# Side-chain changes in a minibinder against inosine-5'-monophosphate dehydrogenase

The target was inosine-5'-monophosphate dehydrogenase, an enzyme of guanine nucleotide synthesis. The sequence used may represent a single domain.

Target sequence: MKTVAQLLKLKDQKNQEVHQIKPDHMVLEALMKMAEKNVGALLVVENDEVLGIISERDYARKLVLHGRSSVGTPVRDIMVSPVITVNTHQTVDTCLGIMSDKRLRHLPVVEDGKLIGLLSIGDLVKEAIAEQAELIRQLEQYIRGE

Starting 68-residue minibinder: WTEKFKRVLRLLEEILNGEGGNPEDQIKEAMKILKENMKFGDDEITPEDVEILMQQRRILSKVLKKIQ

The site ran along a target helix bearing V125, I129, Q132, L135, I136 and L139, and extended to a neighbouring patch around L96, I121 and the R103 to R105 loop. The binder covered it mainly with helices 2 and 3 and the loop between them. All structures and binding outcomes here came from computation, not from experiment.

Each round changed the running best, initially the starting design, and was judged against it.

## Round 1: D42->E

D42->E, in the binder's loop, left predicted binding essentially unchanged. Aspartate had hydrogen-bonded to target S120 and made a backbone hydrogen bond with target R105. The longer glutamate kept both, touched target I121 and G122, and bonded to the G122 backbone. The extra reach brought no clear benefit, so D42 stayed.

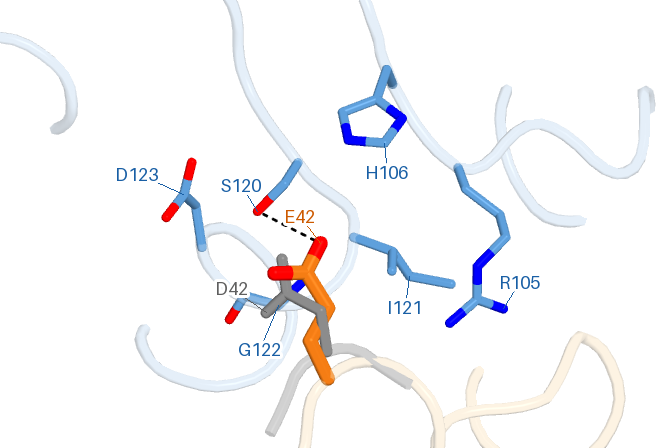
D42->E, with the old side chain in gray, the new one in orange, and target residues including R105, S120, I121 and G122 in blue. Dashes in these pictures mark polar contacts in a single prediction; only those that persist from model to model count as bonds in the text.

## Round 2: D43->Y

The adjacent loop change, D43->Y, was predicted to be tolerated, without a gain. Aspartate had only grazed target R57 and R105, and tyrosine found no lasting partner. Binder D42 lost its bonds to target R105 and S120, while binder E44 formed a salt bridge with target R57 and binder L53 gained a backbone hydrogen bond to target Q132. These shifts may have offset one another. The change was not kept.

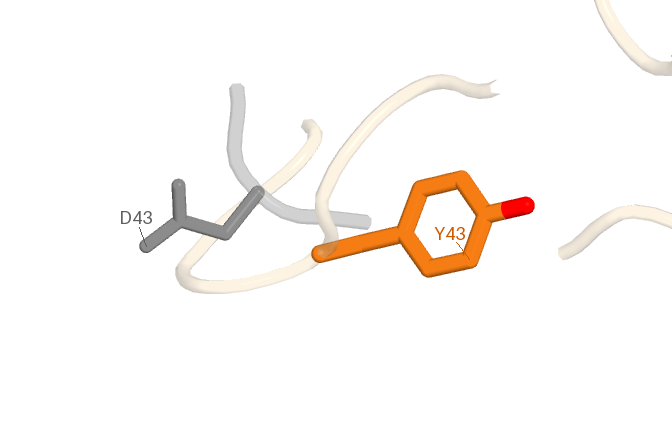
D43->Y, with the old binder laid onto the new pose and no target residue near enough to draw.

## Round 3: P47->F

With P47->F, early in helix 3, computed binding went up. Proline had touched only target R103, whereas phenylalanine lay against M99, R103, L104, R105 and I121. The large ring probably helped by covering hydrophobic side chains and the nonpolar stems of the arginines. F47 entered the running best.

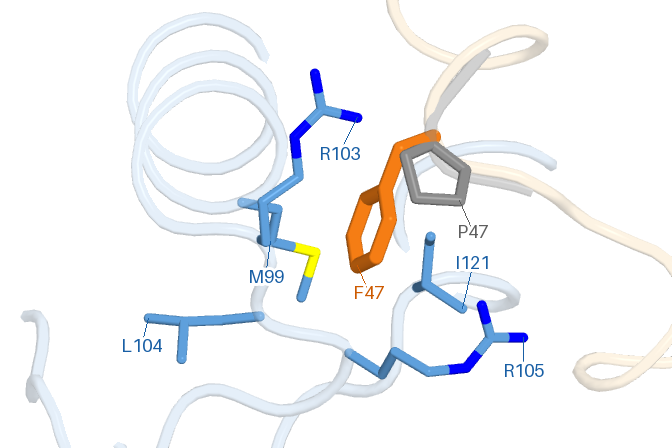
P47->F beside target M99, R103, L104, R105 and I121.

## Round 4: V50->T

V50->T, a turn further along helix 3, was predicted to stabilize the complex. Threonine resembles valine in shape, with a hydroxyl replacing a methyl, and both sat against target L96 and I121. Elsewhere, binder L53 lost contact with target I129. The contacts did not explain the improvement, but T50 was carried forward.

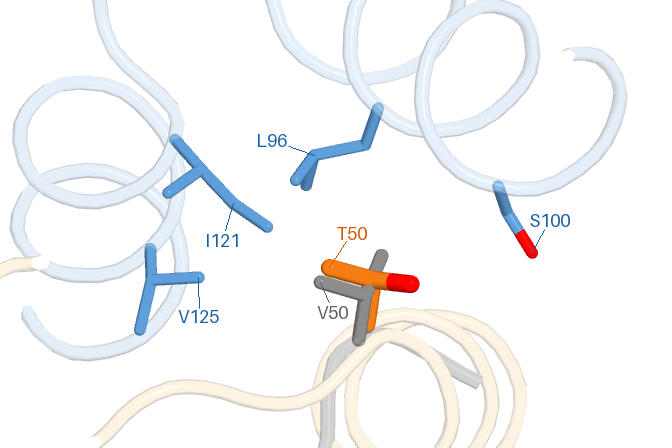
V50->T among target L96, S100, I121 and V125.

## Round 5: F47->W

Enlarging the ring with F47->W made little difference to computed binding. Tryptophan stayed on target R103, L104 and R105 and hydrogen-bonded to the L104 backbone, but gave up M99 and I121. The polar gain seemed to balance the lost hydrophobic packing, and F47 remained.

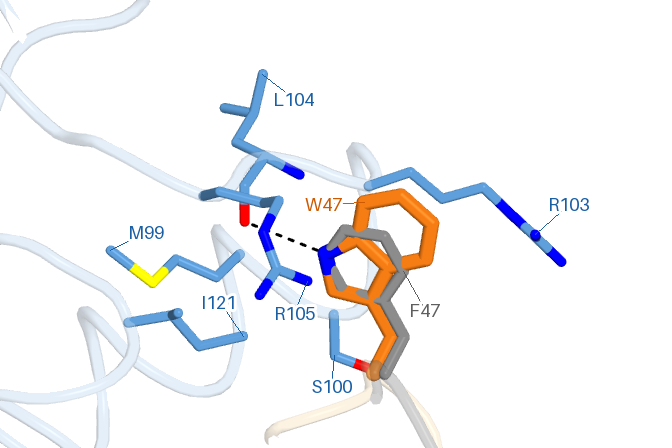
F47->W with target M99, S100, R103, L104, R105 and I121.

## Round 6: I27->L + L53->P

Together, I27->L in helix 2 and L53->P in helix 3 were predicted to be severely damaging. Binder I27 had rested on target L139, E140 and I143, while binder L53 had touched target V125 and made a backbone hydrogen bond to Q132. The variant could not be placed reliably on the target. Proline, which disrupts helical hydrogen bonding, was the likelier cause, although neither change was tested alone. Both were dropped.

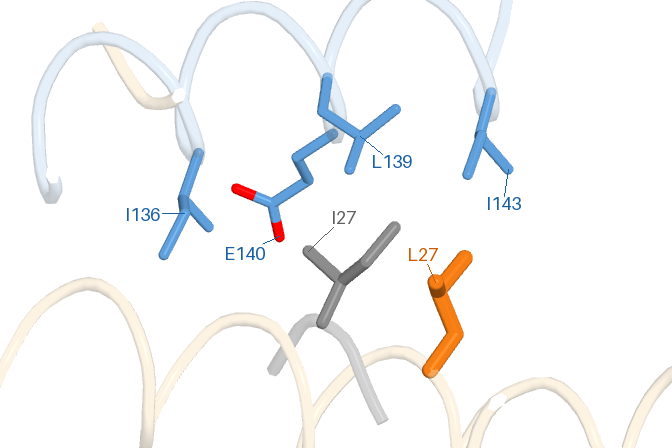
I27->L near target I136, L139, E140 and I143, with the variant laid onto the earlier design's pose.

## Round 7: D42->P

Computed binding went down sharply with D42->P. Proline preserved the backbone hydrogen bond with target R105 but lost the bond to S120, and target I129 exchanged its contact with binder L34 for one with L53. The S120 bond had also vanished in round 2 without a penalty, so its loss seemed an incomplete explanation. Proline may also have constrained the loop in a way that aspartate and glutamate did not. D42 was retained.

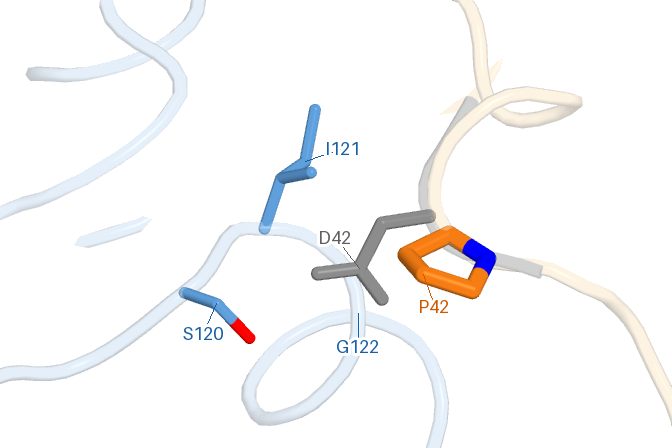
D42->P next to target S120, I121 and G122.

## Round 8: M31->R

Predicted binding held steady after M31->R in helix 2. Methionine had lain against target A133, I136 and R137. Arginine lost A133 and formed a salt bridge with target E140, but also brought its positive charge close to R137. Attraction and repulsion plausibly cancelled, and the running best kept M31.

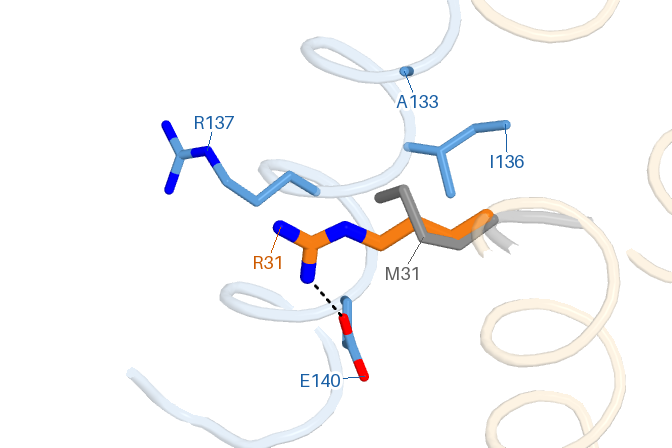
M31->R facing target A133, I136, R137 and E140.

## Round 9: L53->R

L53->R was predicted to destabilize the complex strongly. Arginine touched target I129, giving up leucine's contact with V125 and its backbone bond to Q132. Binder F5, I27 and M31 lost their respective contacts with target I129, E140 and A133, although binder M31 gained target E140 and binder L64 gained target Q138. A long, charged side chain probably fitted this hydrophobic stretch poorly and disturbed the wider interface. The change was discarded.

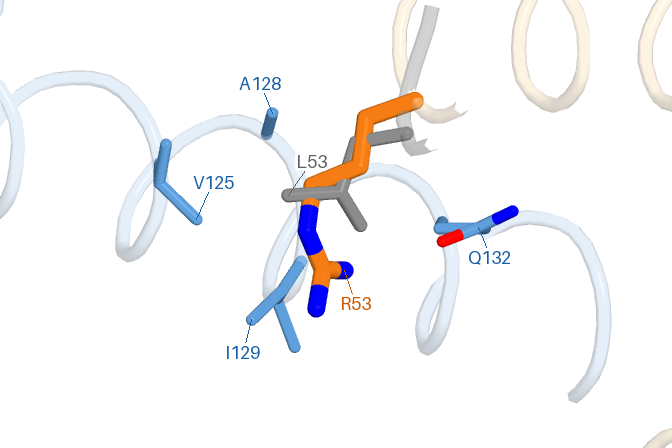
L53->R alongside target V125, A128, I129 and Q132.

## Round 10: E24->K

The charge reversal E24->K, in helix 2, reduced predicted binding. Glutamate had only skirted target R144, and lysine was similarly marginal to I143 and R144. Direct contacts offered little explanation, though a positive charge near that arginine may have been unfavorable at a distance. E24 stayed.

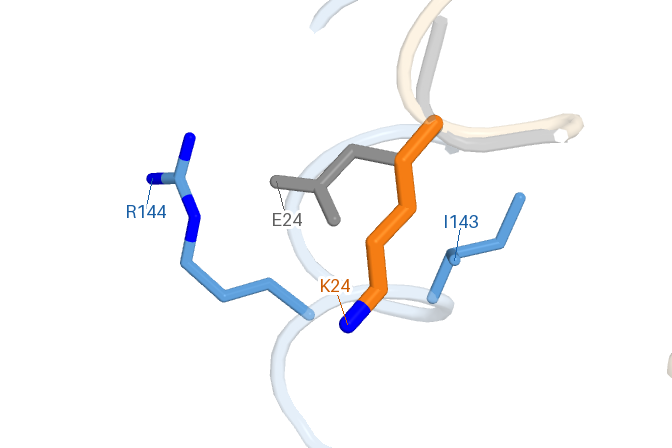
E24->K near target I143 and R144.

## Round 11: E51->V

E51->V, in helix 3, was predicted to be damaging and was not kept. Both side chains made only glancing contact with target S100, so the contacts did not account for the result. Valine may have suited this position less because it is nonpolar and a poorer helix former than glutamate.

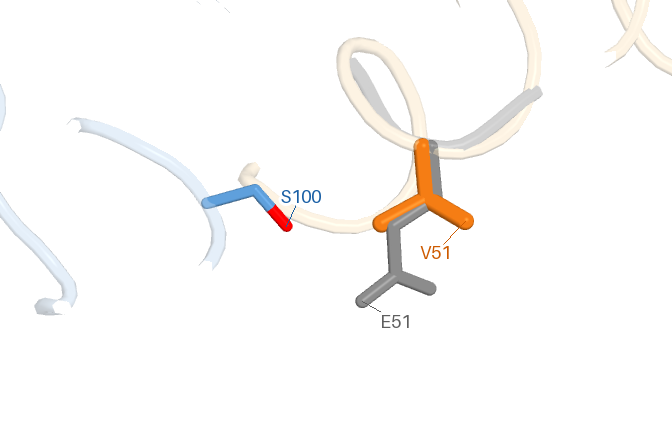
E51->V beside target S100.

## Round 12: R57->W

After R57->W in the binder's helix 3, computed binding fell steeply. Arginine had formed a salt bridge with target D93 and leaned on Q132 and L135. Tryptophan lost these and touched target M1 instead. Binder Q56 gained a hydrogen bond to target Q132, while binder M31 lost target R137. The neutral ring apparently could not replace arginine's charge pairing and flexible reach, so the binder kept R57.

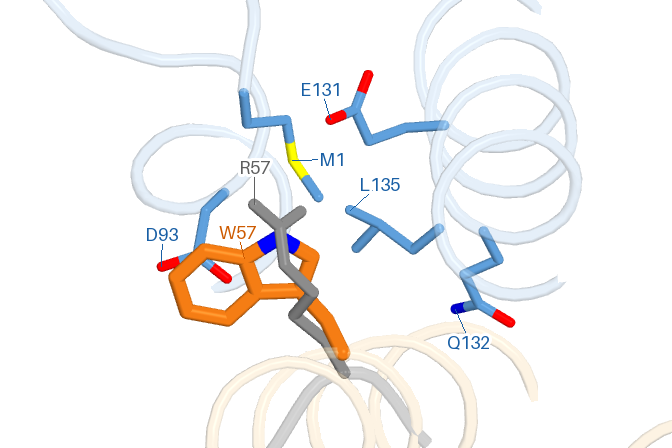
Binder R57->W with target M1, D93, E131, Q132 and L135.

## Round 13: L60->F

Predicted binding was greatly reduced by L60->F in helix 3. Leucine had nestled among target Q132, L135 and I136, whereas phenylalanine met L135, I136 and L139. Binder V63 lost target L139, binder L64 lost target L135, and binder L53 lost its backbone bond to target Q132. Despite a new contact between binder W1 and target I129, the ring seemed too bulky for close helix packing. L60 remained.

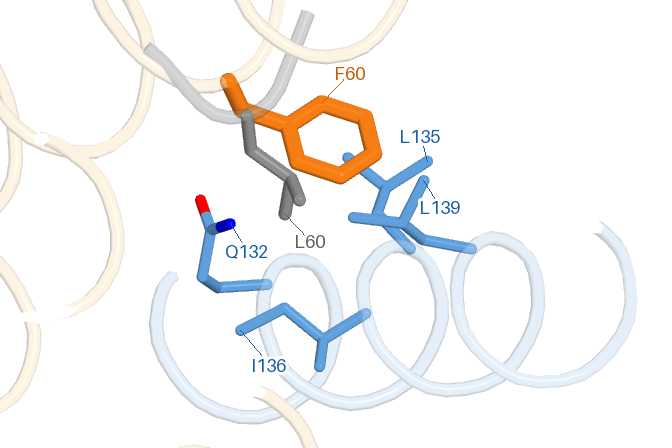
L60->F against target Q132, L135, I136 and L139.

## Round 14: V63->S

V63->S, another helix 3 change, was predicted to be highly damaging. Valine had pressed against target L139, which the smaller, polar serine hardly reached. Binder I67 also lost its backbone bond to target Y142, and binder M31 lost target R137. New contacts from binder P23 and L64 to target I143 and Q138 did not compensate. Lost hydrophobic cover over L139 was a likely cause, and V63 stayed.

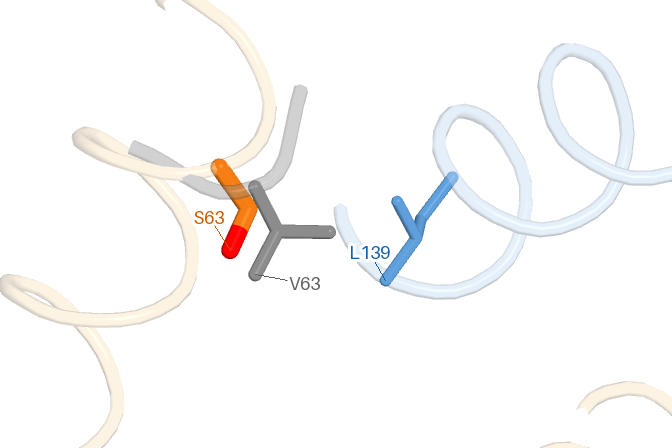
V63->S next to target L139.

## Round 15: M54->L + I67->Y

The helix 3 pair M54->L + I67->Y was predicted to be advantageous. At binder position 54, leucine kept target L96 and exchanged G97 for D93. At position 67, tyrosine kept target L139 and reached I143, giving up isoleucine's packing and backbone bond with Y142. Binder L64 picked up target Q138 and Y142. Better packing at either position could have been responsible, so neither change earned separate credit. Both joined the running best.

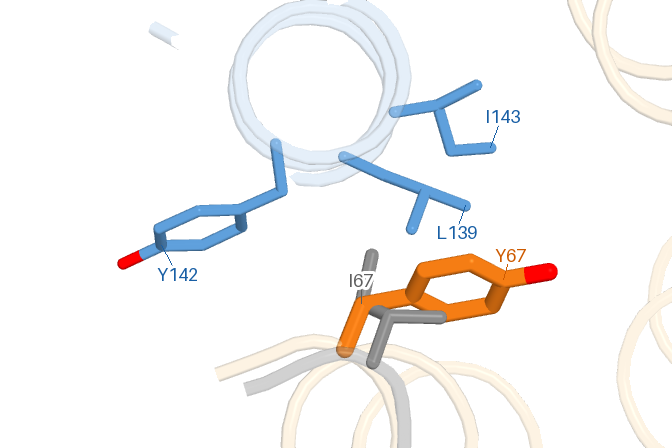
I67->Y with target L139, Y142 and I143.

## Round 16: T50->V

Restoring valine with T50->V sent computed binding down. Both residues again contacted target L96 and I121. Binder L53 gained target A128 but lost its backbone bond to Q132, and binder L12 and L34 lost target I136 and A133, respectively. The outcome agreed with round 4. Threonine may have subtly altered how the binder sat, though its own contacts gave no reason for the preference. T50 was kept.

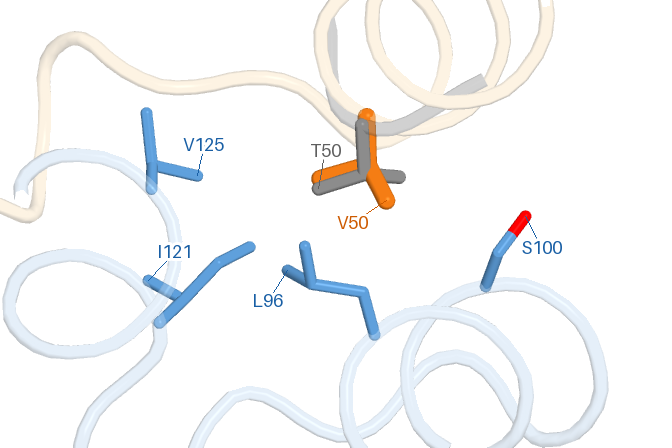
T50->V among target L96, S100, I121 and V125.

## The resulting design

The best design overall came from round 15 and carried P47->F + V50->T + M54->L + I67->Y. Its predicted binding was greatly improved over the start, and its interface was modelled with confidence.

Final sequence: WTEKFKRVLRLLEEILNGEGGNPEDQIKEAMKILKENMKFGDDEITFEDTEILLQQRRILSKVLKKYQ

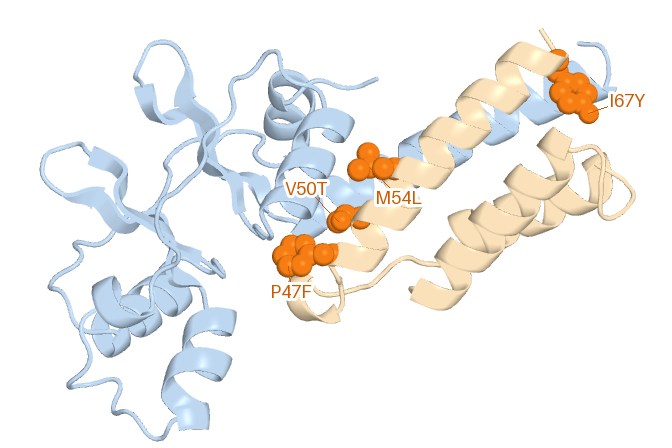
The whole final complex, with the target in pale blue, the binder in pale orange, and side chains that differ from the start as orange spheres.

## What this target wants from a binder

The predictions favored a closely fitted hydrophobic face along the target helix from V125 to I143. Binder L53, L60 and V63 were central to it, with further contacts from I27, M31, L34, F40 and L64. On the neighbouring patch, they favored an aromatic residue at binder position 47, with phenylalanine and tryptophan about equal, and threonine over valine at 50. Binder L54 and Y67 were favored as a pair.

Among the binder's polar positions, the predictions supported arginine at 57, facing target D93 and E131, either acidic residue at 42 near target S120, and glutamate at 24 and 51. They argued against proline at 42, arginine at 53, aromatic bulk at 57 or 60 and serine at 63, and less strongly against lysine at 24 or valine at 51. Proline within helix 3 at position 53 also looked best avoided, although it was tested only alongside another change.